# Fitting a minibinder to a DUF3515 protein

A loop glycine, with no side chain to offer, is the most distinctive residue of this site: its bare backbone serves as a hydrogen-bonding partner for the binder. It belongs to a DUF3515 domain-containing protein from Streptacidiphilus, and the sequence here may cover just one domain. All structures and binding outcomes below were computed rather than measured.

Target: MTRIAAPFALTAATALLLTACGGGGGGRVPVAAPTTTGAVAQQCAALQKALPKTLMGLDRRDTTPAGDATAAWGDPAVTLRCGAGMPSVLDPHSKDYNPEGDNLSGAEIGGVCWASVHNPADKSFTFSSVDQQAIVEVYVPGAYFGRQSPLGELAGAVAKASPLDADRKFSCA

Starting binder, 67 residues: MKLGEPKKYKVILGGKKYDVEEIIIEKDGGLEIEVIGDDISAEKYRAALPLFFPDIDFADVSVKVKR

Modelled complex:
Amino acid sequence: MTRIAAPFALTAATALLLTACGGGGGGRVPVAAPTTTGAVAQQCAALQKALPKTLMGLDRRDTTPAGDATAAWGDPAVTLRCGAGMPSVLDPHSKDYNPEGDNLSGAEIGGVCWASVHNPADKSFTFSSVDQQAIVEVYVPGAYFGRQSPLGELAGAVAKASPLDADRKFSCA
Amino acid sequence: MKLGEPKKYKVILGGKKYDVEEIIIEKDGGLEIEVIGDDISAEKYRAALPLFFPDIDFADVSVKVKR
């Protein structure tokens, strides 16, 4: 006498959005493409053809959206955006304007004036070719901190693809 | 052991331009960078190393500022 009813096993199927976000190196790299027109679009197309198959010893990867204005290498990805704006720390209309801040540096590497913005919280760097007509933004994740920078490998292609901007706002000289 | 010739260049740190002379010295376990320049901090210079050393790894680099 007496029967015990079996409990129902409830499986919560959580959407696995997730977590493969480290991107195992399998998928296309999401990189926001700058809007480019005219001469800048032509310069970014020329740069795209000159970009190396490896950068910092990292293999090149496809980006999403696809196009001439973005590139990526490795996992975590080093990314490039051609036709980017000035760094927000150098933009007087930005709430982040801080041209004398400790995390902003600059130097000429391979004939290109690079502005560098360091994020000390995650050790990442964002480099911008701020004197070129097509500003090239290069993001290096903090995982690569202490490694050879990409700028020596990129400067020749950047200088060839995009001439100096006569109205440049930041000078390495 | 001193590696290569001293480099002279301009660097922008904290909104100021500096004329620097840089000497790379190989030491046991890594590299030491001697920076000769007026009123430059070792901490700021080290944070900007990715700009200045595109052709070497700096994982075991120490910075000493002279003058």

In the starting model, the binder's first strand and the loop after it hydrogen-bonded to the target's Leu104 and Gly106. Its helix lay across Ser116, Phe125 and Phe127, and the following loop met that glycine, Gly146. Each mutant was built on the best design so far and compared with it.

## 1. Leu51Tyr + Phe53Lys

The binder's helix residue Leu51 rested on the target's Ser105, Gly106, Ser116 and Phe127, while loop residue Phe53 grazed Gln148 and Ser149. With both changes, the predicted association deteriorated, and the pair was dropped.

The mutant could not be placed reliably. Tyrosine may have been too bulky, or the loop may have needed its phenylalanine.

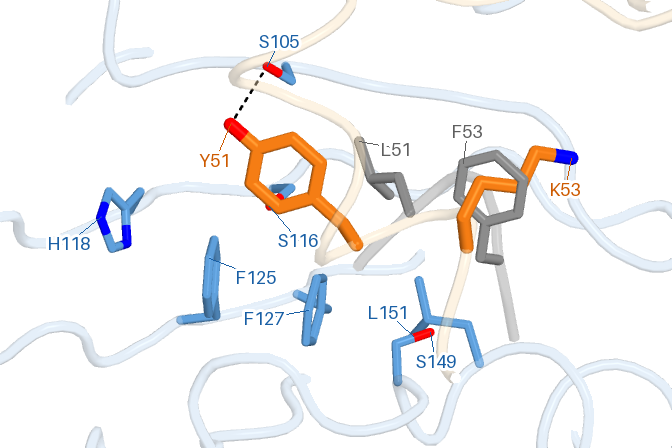
Leu51Tyr + Phe53Lys near the target's Ser116, Phe127 and Ser149, with old side chains gray, new ones orange and target residues blue. Each close-up shows one of several predicted models, with close polar atoms joined by dashes; only those that persist from model to model count as bonds in the text.

## 2. Gly14Ala

Gly14, in a binder loop, shared a backbone hydrogen bond with the target's Leu104. For this variant, binding probably persisted about unchanged, and glycine stayed.

Alanine preserved the bond, so there seemed to be room for a methyl group.

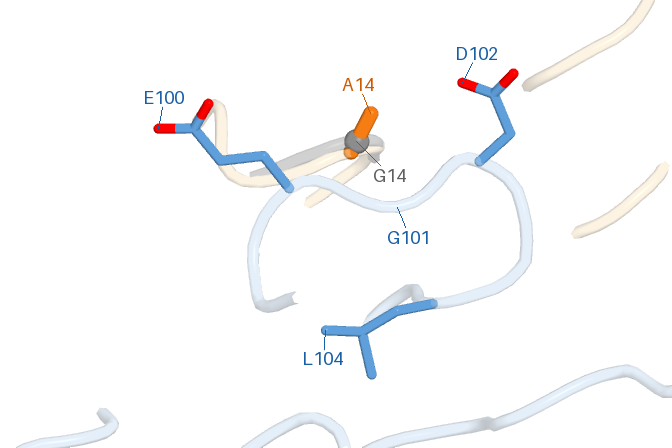
Gly14Ala beside the target's Asp102 and Leu104.

## 3. Ala47Leu

Ala47, on the binder's helix, only just reached the target's Phe125. Following Ala47Leu, the binder was predicted to bind more strongly, making this the best design so far.

Leucine settled against the target's His118. Its longer nonpolar side chain probably covered ring surface beyond alanine's reach.

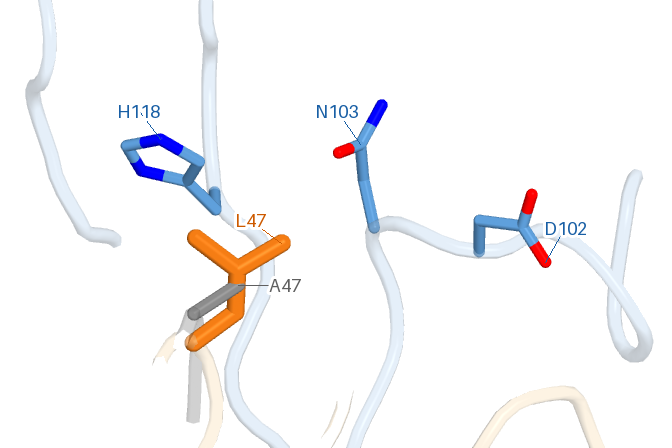
Ala47Leu with the target's Asp102, Asn103 and His118.

## 4. Pro50Leu

The binder's Pro50 nestled against the target's Phe125 and Phe127, and its backbone hydrogen-bonded to Ser149. With Pro50Leu, the modelled association deteriorated sharply, so proline stayed.

No dependable binding arrangement emerged. Proline's compact ring likely suits these aromatic faces and shapes the helix in a way leucine cannot.

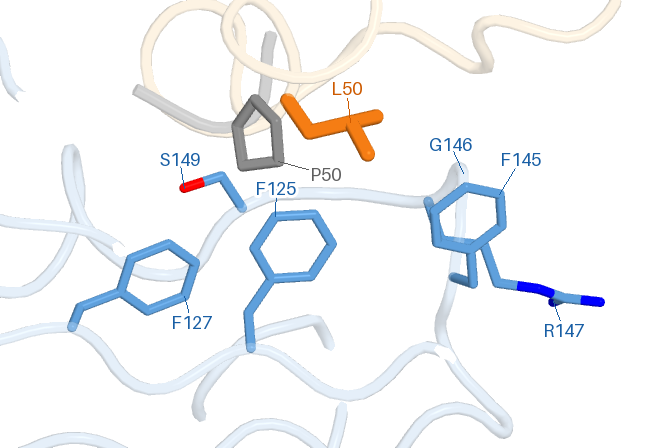
Pro50Leu near the target's Phe125, Phe127 and Ser149.

## 5. Pro50Val + Ala59Thr

This mutant replaced the same proline along with binder loop residue Ala59, which lay against the target's Gly146 and bonded to its backbone. Predicted binding deteriorated, and neither change was kept.

Its placement was again uncertain. That fits a need for proline, although threonine could also have disturbed the loop.

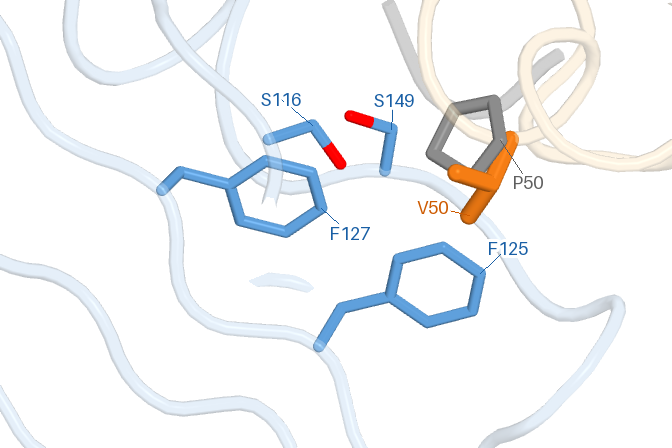
Pro50Val with the target's Ser116, Phe125, Phe127 and Ser149.

## 6. Gly14Leu

The binder's Gly14 still held its backbone bond to the target's Leu104. Following Gly14Leu, the binder was expected to bind more weakly, and the change was discarded.

The model found no convincing position for it. Since alanine had been tolerated, the likely problem was leucine's size.

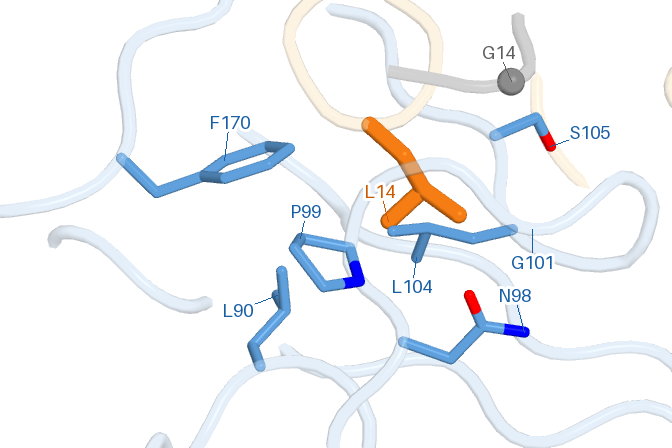
Gly14Leu laid onto the earlier design's pose, near the target's Pro99, Leu104 and Phe170.

## 7. Ile56Leu

Ile56, in the loop after the binder's helix, brushed the target's Arg147 and Gln148. With Ile56Leu, the predicted association held roughly steady, and isoleucine remained.

Leucine made the same glancing contacts, as might be expected of an isomer at the rim. The binder's Leu47 also reached the target's Phe145, and its Phe58 reached Phe125, without clear benefit.

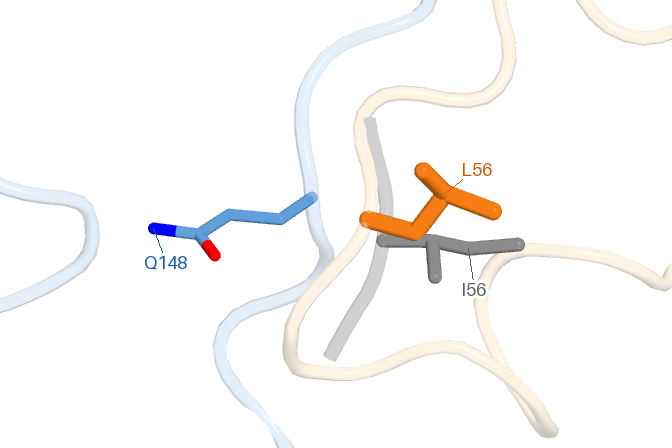
Ile56Leu beside the target's Gln148.

## 8. Gly15Glu

Binder loop residue Gly15 skimmed the target's Pro99 and Glu100. For the Gly15Glu variant, computed binding deteriorated greatly, and it was set aside.

The complex had no well-defined geometry. Glutamate might have repelled Glu100, or the turn may require a backbone shape that favors glycine.

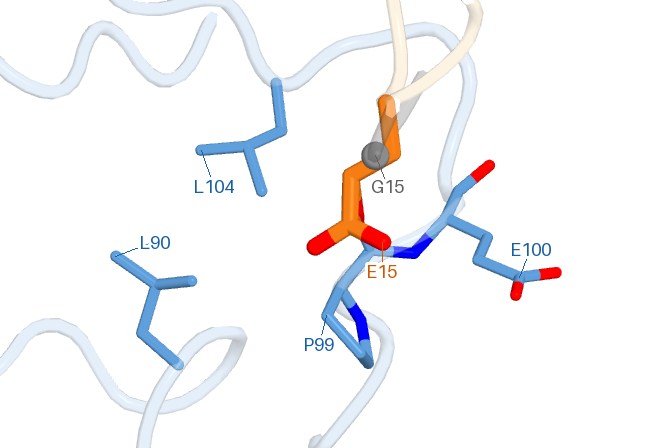
Gly15Glu near the target's Pro99, Glu100 and Leu104.

## 9. Leu51Val

By now the binder's Leu51 touched the target's Ser105, Gly106, Ala107, Trp114, Ser116 and Phe127. Following Leu51Val, the binder was predicted to bind far more strongly, and this became the best design so far.

Valine traded Phe127 for Leu151 and kept the rest. The binder's Ile12 gained the target's Ser105 and Cys172, and Leu47 gained Phe145, while Phe58 left Arg147. A shorter side chain probably let the binder sit closer, which would also fit the earlier tyrosine result.

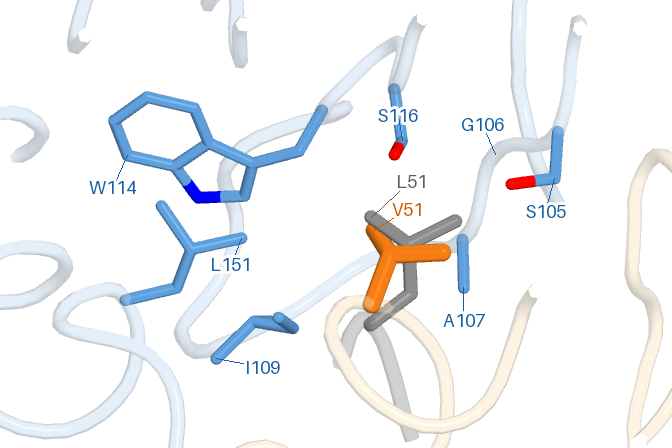
Leu51Val among the target's Gly106, Ala107, Trp114, Ser116 and Leu151.

## 10. Phe58Met

The binder's loop residue Phe58 lay against the target's Phe125, Phe145 and Gly146, bonding to the glycine's backbone. With Phe58Met, the modelled association deteriorated markedly, so phenylalanine stayed.

Methionine lost Phe125. Elsewhere, the binder's Leu47 left His118, and the hydrogen bonds from its Lys17 to Ser171 and its Ala59 to Gly146 disappeared. A flexible chain apparently braced this region less well than an aromatic ring.

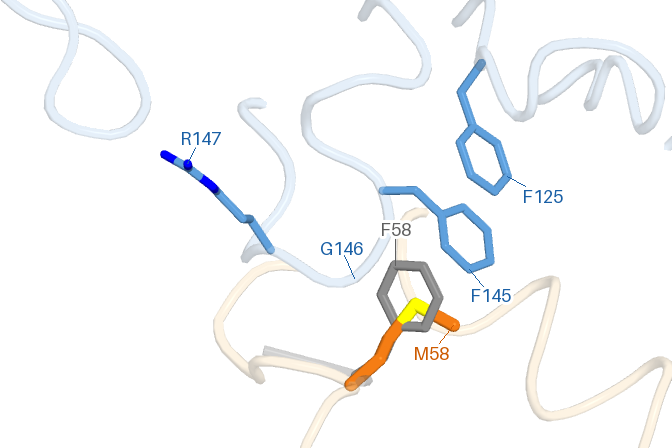
Phe58Met against the target's Phe125, Phe145 and Gly146.

## 11. Gly14Ala + Arg46Lys

The binder's Gly14 bonded to the backbone of the target's Leu104, whereas helix residue Arg46 had no consistent partner on the target. For this variant, binding probably improved, and both changes entered the best design so far.

Ala14 kept the bond and now touched the target's Asp102, while Lys46 found no lasting contact. Alanine alone had been neutral in an earlier background, so neither change can be given the credit.

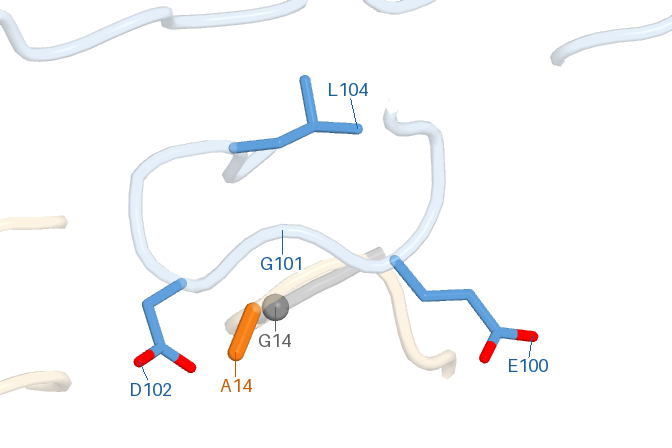
Gly14Ala with the target's Glu100, Gly101, Asp102 and Leu104.

## 12. Tyr9Gln

Tyr9, on the binder's first strand, had no regular contact with the target. Following Tyr9Gln, the binder was predicted to bind more strongly, giving a new best design so far.

Glutamine lightly touched the target's Ala107, and the binder's Val51 shifted from Trp114 to Phe127. These small differences do not clearly explain the gain.

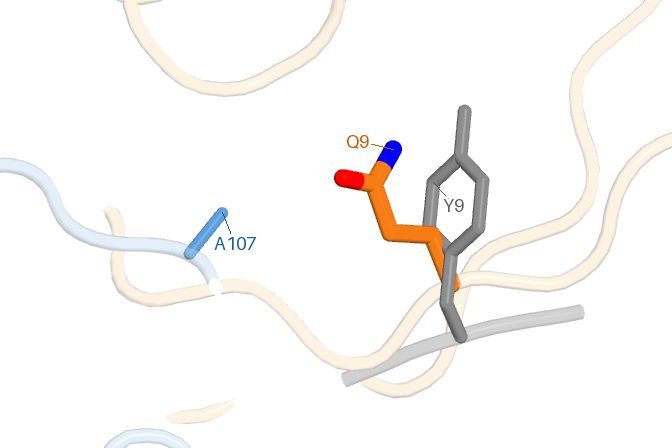
Tyr9Gln beside the target's Ala107.

## 13. Leu13Gly

Leu13, on the same binder strand, made only marginal contact with the target's Leu104. With Leu13Gly, the predicted association deteriorated severely, and leucine was retained.

Glycine still grazed Leu104, but neighboring Ile12 lost its packing against the target's Ser105, Gly106 and Phe170. Leucine probably steadied the strand that presents Ile12, a job poorly suited to flexible glycine.

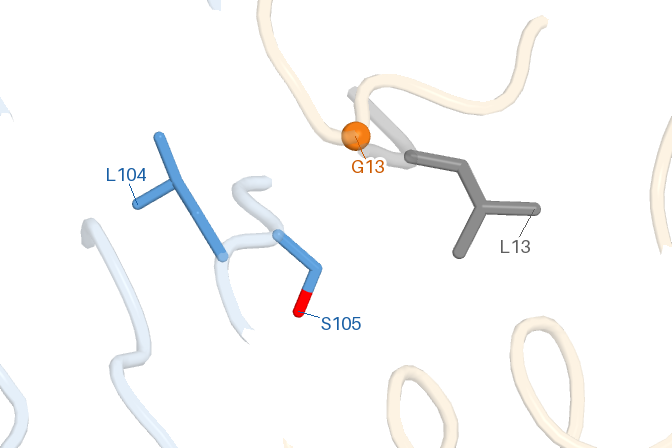
Leu13Gly near the target's Leu104 and Ser105.

## 14. Gly15Pro

The binder's Gly15 now lay loosely against the target's Pro99, Glu100, Gly101 and Leu104. For the Gly15Pro variant, computed binding deteriorated steeply, and glycine stayed.

No trustworthy placement was found. With uncharged proline faring as poorly as glutamate, backbone shape or limited space is a likelier shared cause than charge.

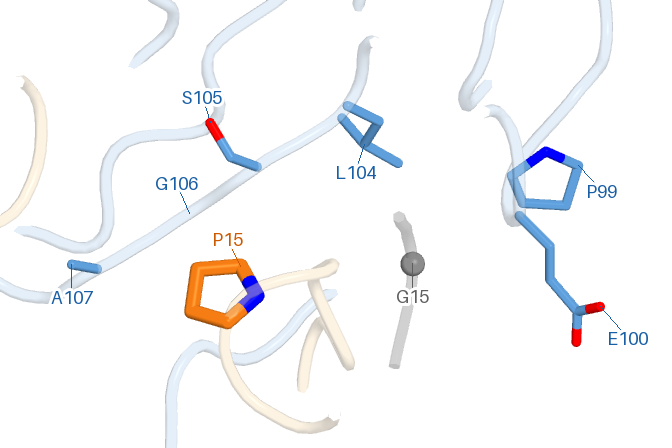
Gly15Pro laid onto the earlier design's pose, near the target's Pro99, Glu100 and Leu104.

## 15. Ile56Leu

In the updated binder, Ile56 still only brushed the target's Arg147 and Gln148. Following Ile56Leu, the binder was expected to bind about as strongly as before, and the change was not adopted.

The contacts were the same, again suggesting that either isomer serves.

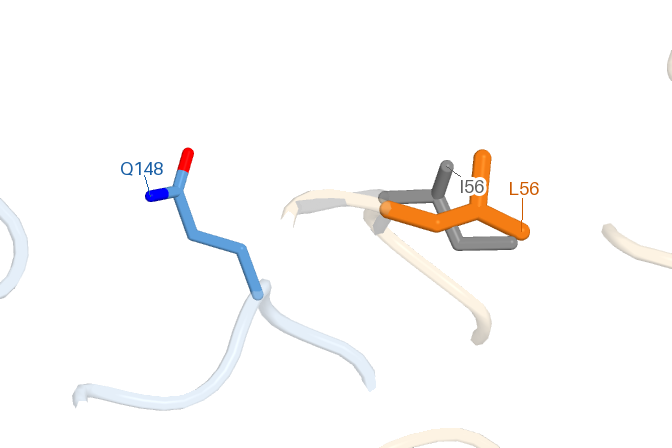
Ile56Leu next to the target's Gln148.

## 16. Phe58Trp

The binder's Phe58 remained against the target's Phe125, Phe145 and Gly146. With Phe58Trp, the modelled association essentially held, so phenylalanine was kept.

Tryptophan preserved those contacts and the Gly146 bond, and added a hydrogen bond to the backbone of Arg147. The binder's Val51 swapped Phe127 for Trp114. Set beside methionine, this suggests that an aromatic ring matters more than the extra bond.

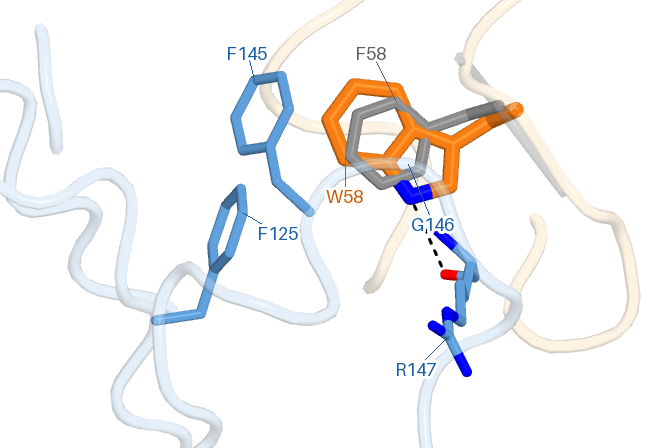
Phe58Trp with the target's Phe125, Phe145, Gly146 and Arg147.

## What this target wants

The best design overall was mutant 12, carrying Tyr9Gln + Gly14Ala + Arg46Lys + Ala47Leu + Leu51Val. It was predicted to bind far better than the starting design, with a confidently modelled interface.

Final binder: MKLGEPKKQKVILAGKKYDVEEIIIEKDGGLEIEVIGDDISAEKYKLALPVFFPDIDFADVSVKVKR

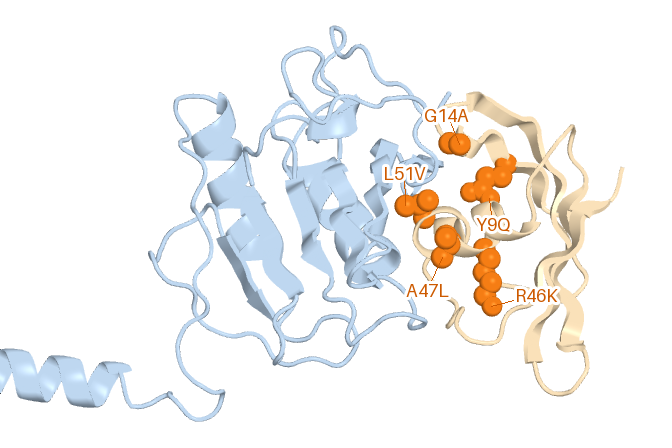
The final complex, with the target pale blue, the binder pale orange and side chains that differ from the start as orange spheres.

The predictions favor closely fitted nonpolar side chains on the binder's helix: leucine at 47 against the target's His118 and Phe145, proline at 50 against Phe125 and Phe127, and compact valine at 51 over Ser105, Gly106 and Ala107. At binder position 58 they favor phenylalanine or tryptophan, lying on the target's Phe125 and Phe145.

Backbone hydrogen bonds flank this core, joining binder residues 12 and 14 to the target's Gly106 and Leu104, and residues 58 and 59 to Gly146. A salt bridge from the binder's Lys44 to the target's Asp102 was present in both the starting and final models, though never tested.

Elsewhere on the binder, the predictions favor glutamine over tyrosine at 9, leucine at 13, a small residue at 14 and glycine at 15, and they accept isoleucine or leucine at 56. They argue against replacing Pro50, adding bulk at 14 or probably 51, putting glycine at 13, placing glutamate or proline at 15, or giving up the ring at 58.